The target was an acyl carrier protein from Actinomycetes.

Target sequence: MSERVPTSTRDEVRQRILDWLGEELGDPHITGADNFLELGGHSMMAIELKTRIAREYGLSIGLADLFQRSISVAVARAEDGKATV

Starting nanobody, numbered sequentially along the chain: QVQLQESGGGLVQAGGSLRLSCAASGRTFSLNLMGWFRQAPGKEREFVAAVRLIKDRTYYADSVKGRFTISRDNAKNTVFLQMNSLKPEDTAVYYCAGQERGGNLRKAESYDYWGKGTQVTVSS

Folding the sequences together gives this model.
């Protein structure tokens, strides 16, 4: 919890999510201020999104944050997956 | 369960206007989106317009942008499609649709509830 992924990486993650959701939802107007569920996201999409971001960037986005907060806040709150074993 | 009922279709001359209504009843609180699709004879059902029921954000097919306006009456669970500057190619059966489970707002497959349709005929 002590060390955060750099801001530039989180900016990249946010944009990656916005691009992917825009295509999946048919919505070219998505921004970081939007909420995933309000955009028509559903649990299977959320699981895929979390899995992709963890794999590609090492960040774990909380599903509760994704459902309850804006996309930008959910990304900012995502936990770094760099854990000592 | 949600039931959708369209009204307001009819015959109009090119350049004219019509307003379609879609009344939703039942478990309407479960809907994310309401929208309109249309199907002309011999063609596939195509997206026309949609409104997100949170924040009232609206979406249009390119072919109707600037001519059609989707809106809703929050108190009555009713969605409207104001169709201006109508063209013969707008002739179709117009269907109201509701999305509960999420998904692509422009794809008919993502909509869970459908009305029976209302005919719009635009004569030249």
């Amino acid at each position: 919890m002590s060390e955060r992924v750099p801001t530039s990486t989180r900016d990249e993650v946010r944009q990656r999510i916005l691009d992917w959701l825009g295509e999946e939802l048919g919505d070219p107007h998505i921004t970081g201020a939007d909420n995933f569920l309000e955009l028509g996201g559903h649990s299977m999409m959320a699981i895929e999104l979390k899995t992709r971001i963890a794999r590609e960037y090492g960040l774990s986005i909380g599903l509760a944050d994704l459902f309850q907060r804006s996309i930008s806040v959910a990304v900012a709150r995502a936990e770094d997956g760099k854990a000592t074993v | 369960q949600v039931q959708l009922q369209e009204s307001g279709g009819g015959l109009v001359q090119a350049g004219g206007s019509l307003r379609l209504s879609c009344a939703a009843s039942g478990r309407t609180f479960s809907l994310n989106l309401m929208g309109w699709f249309r199907q002309a004879p011999g063609k596939e059902r195509e997206f026309v317009a949609a409104v997100r029921l949170i924040k009232d954000r609206t979406y249009y097919a390119d072919s109707v942008k600037g001519r059609f306006t989707i809106s809703r009456d929050n108190a009555k669970n009713t969605v409207f499609l104001q169709m201006n500057s109508l063209k013969p190619e707008d002739t179709a059966v117009y269907y109201c649709a509701g999305q509960e489970r999420g998904g692509n707002l422009r794809k008919a497959e993502s909509y869970d509830y459908w009305g029976k349709g209302t005919q719009v005929t635009v004569s030249s």

All structures and binding effects described here were predicted, and none were measured.

In the first step, changing the binder's Asn32 to Phe was predicted to be binding-neutral. This CDR1 asparagine had only grazed the target's Gly40, whereas the ring lay against both Glu38 and Gly40. The added packing brought no evident benefit, and the starting design remained the current lead.

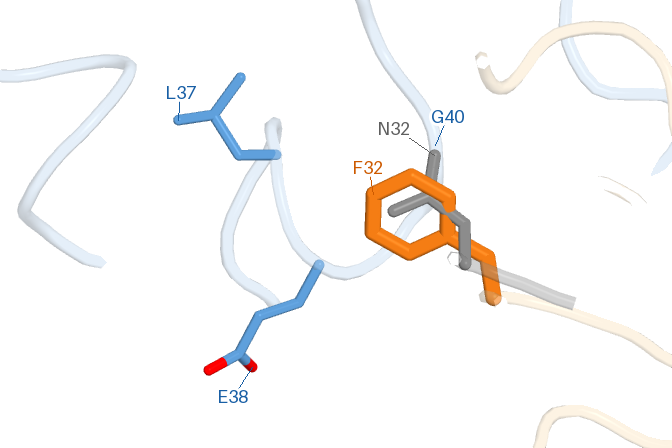
Asn32 to Phe, with the old side chain in gray, the new one in orange, and target Leu37, Glu38 and Gly40 in blue. Dashes in these pictures mark polar contacts in a single prediction; the text counts only contacts that most of the models share.

For Tyr59 to Glu, Gly102 to Thr and Arg106 to Tyr together, predicted affinity was far lower than for the current lead. Tyr59, in CDR2, had hydrogen-bonded to target Asp27 and rested against Asp27 and His29. In CDR3, Gly102 had skimmed target Gly40 and His42, and Arg106 had bonded to the backbone of Gly26. No reliable pose emerged. A carboxylate beside Asp27 was plausibly repulsive, though the changes could not be separated.

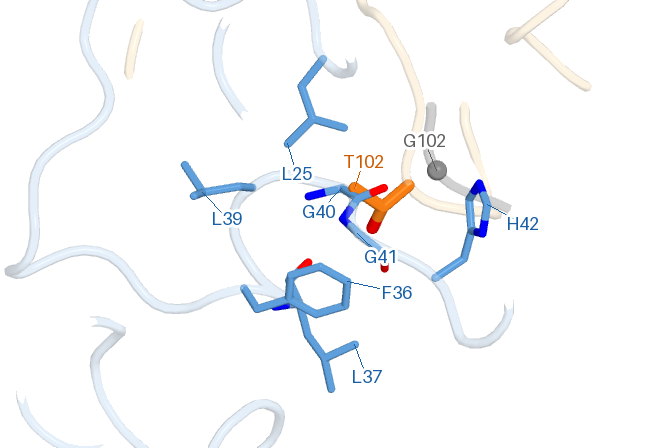
Gly102 to Thr, overlaid on the earlier pose near target Leu39, Gly40 and His42.

With Arg52 to Asp, Arg57 to Lys and Tyr59 to Trp, all in CDR2, binding was expected to weaken greatly. Arg52 had formed a salt bridge with target Asp27 and a hydrogen bond to the Leu39 backbone, while Arg57 had paired with Asp34. The variant could not be placed with confidence, perhaps because it reversed a charge facing Asp27 and also removed the tyrosine hydroxyl bonded there.

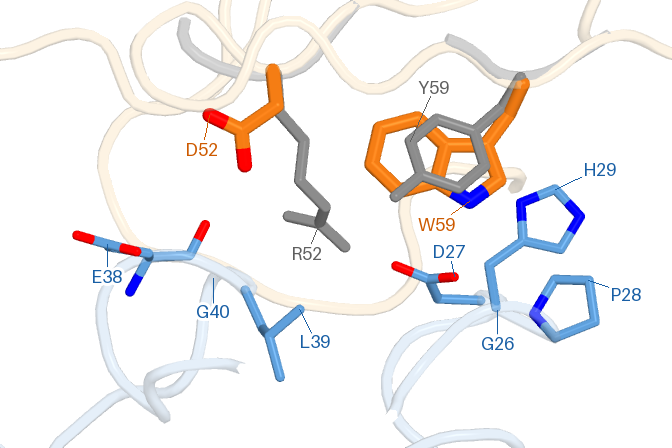
Arg52 to Asp and Tyr59 to Trp, overlaid on the earlier pose near target Asp27, His29 and Leu39.

Taken alone, Leu105 to Phe was predicted to bind far less tightly than the current lead. Both versions of this CDR3 residue made a backbone hydrogen bond with target Leu25 and packed against Gly26 and Asp27. Elsewhere, binder Arg57 gained bonds to target Asp27 and His29, but Lys55 lost its salt bridge with Asp34 and Tyr59 left His29. The larger ring may have disturbed CDR2, although these contacts hardly explained so large a decline.

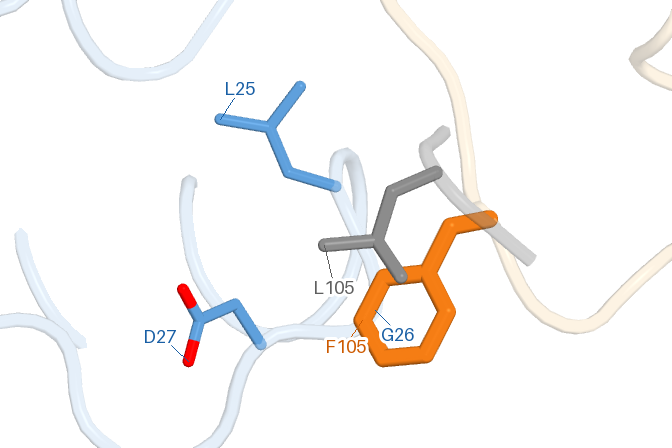
Leu105 to Phe beside target Leu25, Gly26 and Asp27.

The combination of Arg52 to Asp, Tyr59 to Phe and Gly102 to Tyr performed far worse in prediction than the current lead. It yielded no dependable pose. The target's Asp27 again lost its charged and hydroxyl partners, and a bulky ring replaced the glycine near Gly40. Any of these could have been responsible.

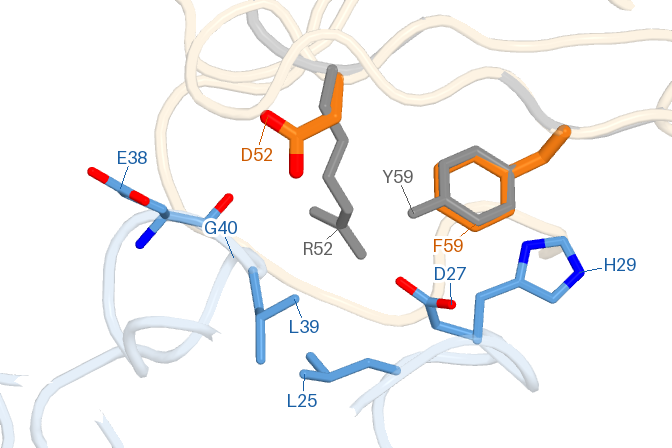
Arg52 to Asp and Tyr59 to Phe, overlaid on the earlier pose near target Asp27, His29 and Leu39.

The binder bearing Ile54 to Tyr was predicted to hold the target less well than the current lead. Both residues packed against target Glu38 from CDR2, but binder Tyr59 lost its contact with His29. The extra bulk found no new partner and may have shifted the loop.

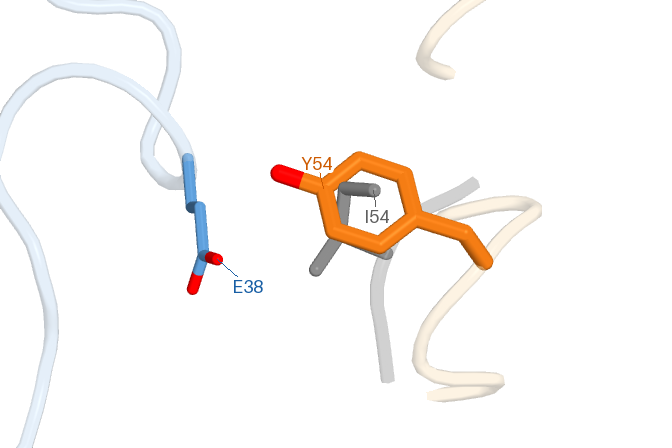
Ile54 to Tyr beside target Glu38.

Applied together, Tyr59 to His, Leu105 to Phe and Arg106 to Lys were predicted to disfavor binding strongly. All three original residues had contacted the target's Leu25 to His29 stretch, and the variant had no trustworthy pose. Phe105 had already proved costly alone, so the other changes could not be judged.

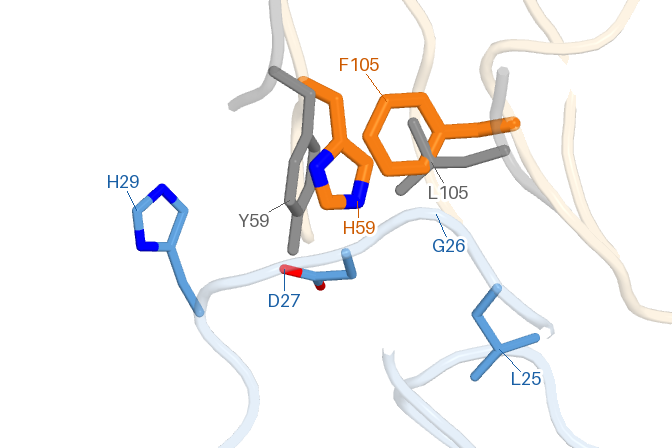
Leu105 to Phe and Tyr59 to His near target Leu25, Gly26, Asp27 and His29.

For Asn32 to Lys, predicted affinity was higher than for the current lead. Where asparagine had only brushed target Gly40, the longer lysine donated a hydrogen bond to the Leu37 backbone. Its positive charge probably also suited this acidic surface, an advantage the earlier phenylalanine lacked. This variant became the current lead.

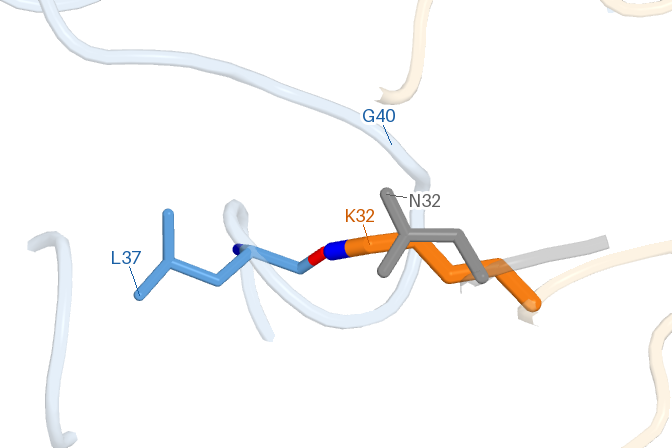
Asn32 to Lys near target Leu37 and Gly40.

With Lys32 to Asn, Arg101 to Met and Ser110 to Gly, binding was expected to remain about the same. Position 32 exchanged its bond to target Leu37 for packing on Gly40. In CDR3, Met101 settled against target His42, which arginine had scarcely reached, and position 110 made no lasting contact either way. The backbone bond to target Gly40 passed from binder Gly103 to Gly102. Gains and losses may have cancelled, and the changes were not retained.

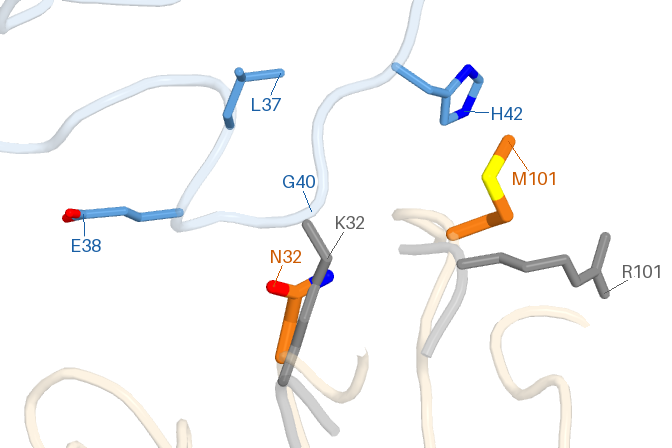
Lys32 to Asn and Arg101 to Met near target Leu37, Gly40 and His42.

Taken alone, Lys55 to Gln was predicted to bind more tightly than the current lead. The CDR2 lysine had formed a salt bridge with target Asp34, whereas glutamine only skirted Asp34, Glu38 and Leu39. Binder Lys32 also traded its bond to Leu37 for packing on Gly40. The contacts did not explain the gain, although the salt bridge may have been redundant with that of Arg57. Gln55 joined Lys32 in the current lead.

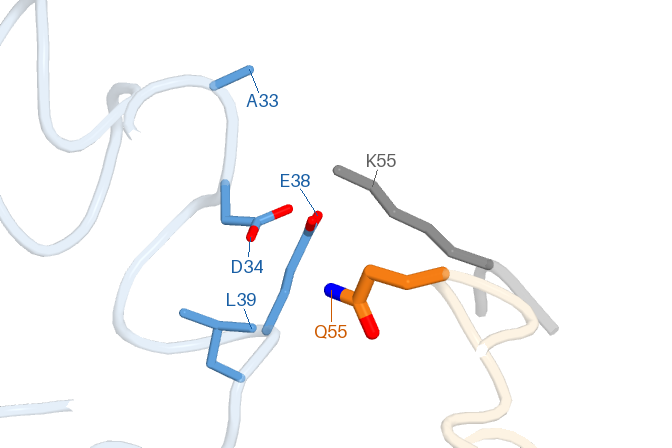
Lys55 to Gln near target Asp34, Glu38 and Leu39.

The variant combining Arg57 to Gly, Gly103 to Leu and Leu105 to Phe fared far worse in the model than the current lead. No credible pose was found. It removed the remaining salt bridge to target Asp34, enlarged a residue whose backbone had bonded to Gly40, and included the unfavorable Phe105, leaving the cause unresolved.

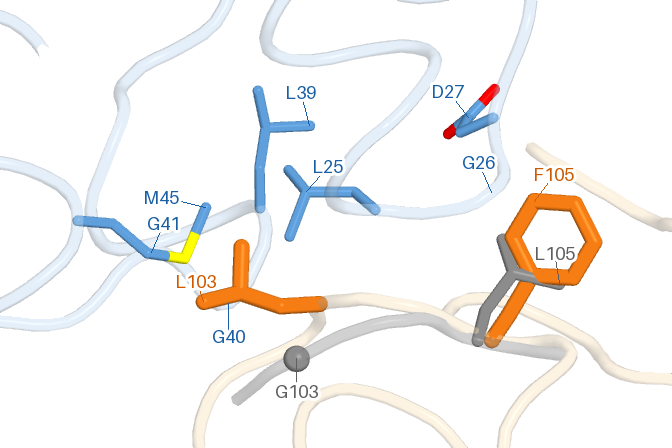
Gly103 to Leu and Leu105 to Phe, overlaid on the earlier pose near target Leu25, Asp27 and Gly40.

The binder bearing Ile54 to Lys, Arg101 to Thr and Gly102 to Thr was predicted to adhere far less well than the current lead. Lys54 added a salt bridge to its packing on target Glu38, and Thr102 bonded to the Gly40 backbone and lay against His42. However, Thr101 had no stable contact, and binder Lys32 and Gly103 both lost their contacts with Gly40. The new interactions may have come at the expense of the overall fit.

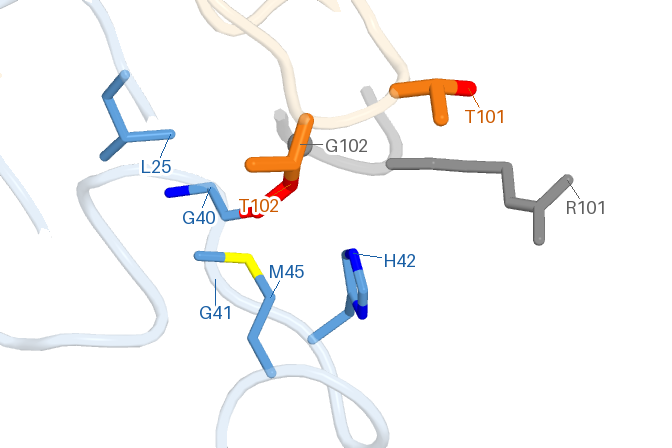
Gly102 to Thr and Arg101 to Thr near target Gly40, Gly41 and His42.

Applied to the current lead, Arg106 to Leu was predicted to be binding-neutral. Leucine kept the packing against target Gly26 but could not make arginine's hydrogen bond to its backbone, suggesting that this bond contributed little. The current lead was unchanged.

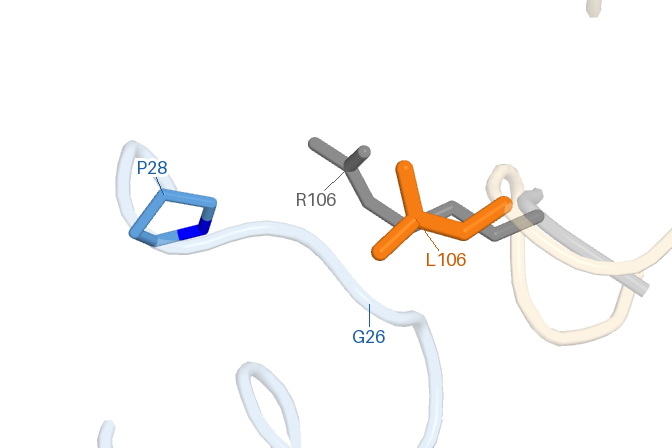
Arg106 to Leu near target Gly26 and Pro28.

For Leu105 to Arg, predicted affinity was far lower than for the current lead. Leucine had fitted against target Gly26 and Asp27 while its backbone bonded to Leu25, but arginine gave no convincing pose despite the nearby negative charge. Together with the phenylalanine result, this suggested a site suited to a compact aliphatic side chain.

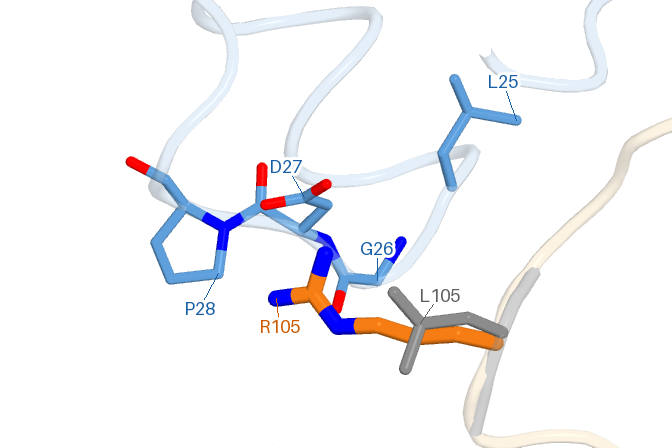
Leu105 to Arg, overlaid on the earlier pose near target Leu25, Gly26 and Asp27.

With Lys32 to Pro, binding was expected to persist essentially unchanged. Proline packed against target Gly40 as lysine had, so a positive charge appeared dispensable in this background. Binder Arg101 reached target His42, Asn104 gained a backbone bond with Glu24, and Gly102 took over the Gly40 bond from Gly103, while Arg106 left Gly26. Lys32 was kept.

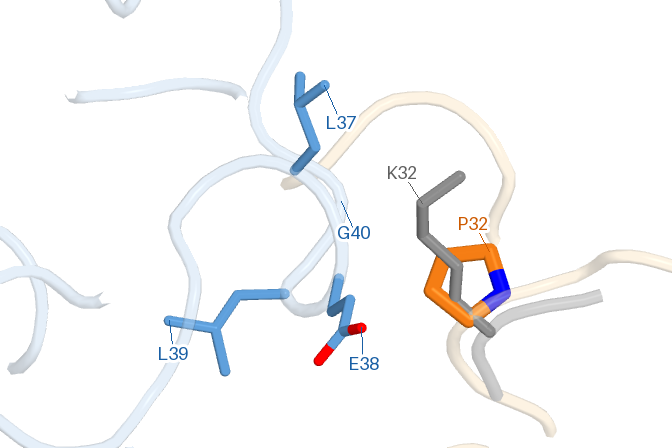
Lys32 to Pro near target Glu38, Leu39 and Gly40.

Taken together, Gly103 to Ala, Arg106 to Leu and Ser110 to Gly were predicted to bind more tightly than the current lead. Ala103 gave up the backbone bond to target Gly40 and lightly touched Glu24 and Leu25. Leu106 only grazed Gly26, and position 110 still had no stable contact. Binder Gly102 now bonded to Gly40, and Arg101 both packed against and hydrogen-bonded to His42. CDR3 may have been better seated, but similar shifts had accompanied neutral steps, and no single change could be credited. All three entered the current lead.

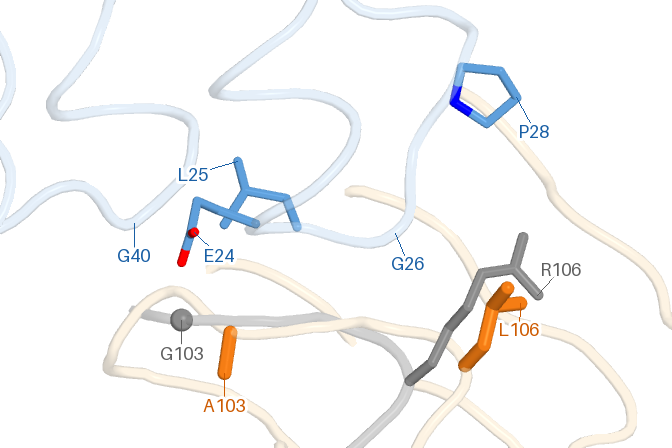
Gly103 to Ala and Arg106 to Leu near target Glu24, Leu25, Gly26 and Gly40.

The combination of Gln55 to Arg, Glu100 to Thr and Gly102 to Val performed far worse in prediction than the current lead. Gln55 had been only marginally in contact near target Asp34, as had Glu100 near Gly40, but the Gly102 backbone had bonded directly to Gly40. No pose could be assigned confidently. A branched side chain may have hindered that close approach, although valine was not tested alone.

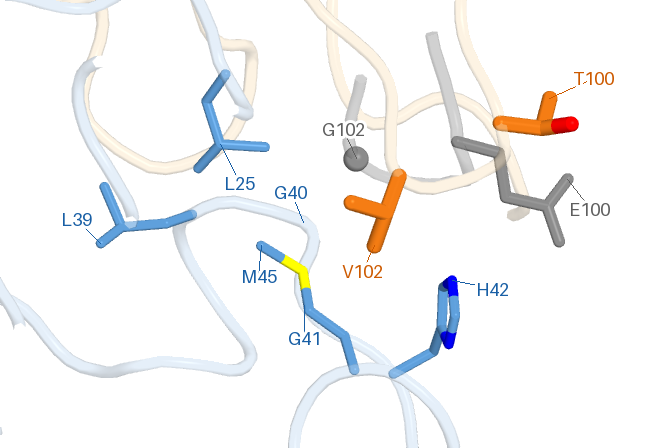
Gly102 to Val and Glu100 to Thr, overlaid on the earlier pose near target Leu39, Gly40 and His42.

The best design therefore carried Asn32 to Lys, Lys55 to Gln, Gly103 to Ala, Arg106 to Leu and Ser110 to Gly. It had a confidently modelled interface and was predicted to bind far better than the starting nanobody.

Final sequence: QVQLQESGGGLVQAGGSLRLSCAASGRTFSLKLMGWFRQAPGKEREFVAAVRLIQDRTYYADSVKGRFTISRDNAKNTVFLQMNSLKPEDTAVYYCAGQERGANLLKAEGYDYWGKGTQVTVSS

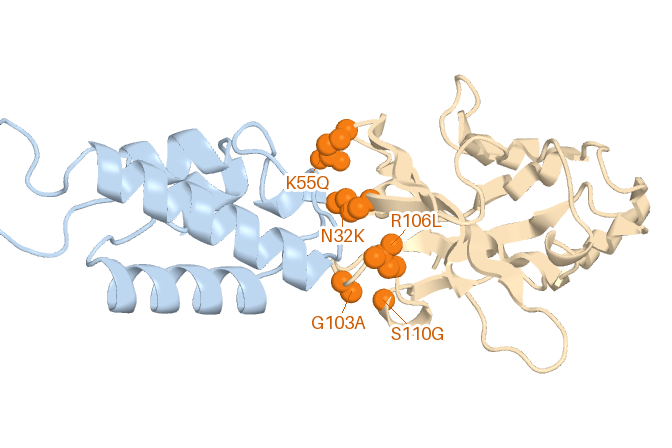
The final complex, with the target in pale blue, the binder in pale orange, and side chains differing from the start as orange spheres.

Overall, the predictions favored a binder that met the target's acidic loops with CDR2 and its exposed backbone with CDR3. Binder Arg52 and Arg57 supplied positive charges for target Asp27 and Asp34, while Tyr59 offered a hydroxyl to Asp27 and a ring to His29. Binder Gly102, Asn104 and Leu105 made backbone bonds with target Gly40, Glu24 and Leu25, respectively, and Arg101 engaged His42.

The preferred side chains were leucine at binder position 105, isoleucine at 54, glutamine at 55, and lysine at 32, where proline later did about as well. Position 106 tolerated leucine in place of arginine. The predictions argued against phenylalanine or arginine at 105 and tyrosine at 54. Every variant replacing Arg52, Arg57, Tyr59 or Gly102 also fared far worse, although always in combination with other changes. Preserving the close fit of the loops appeared to matter more than adding salt bridges.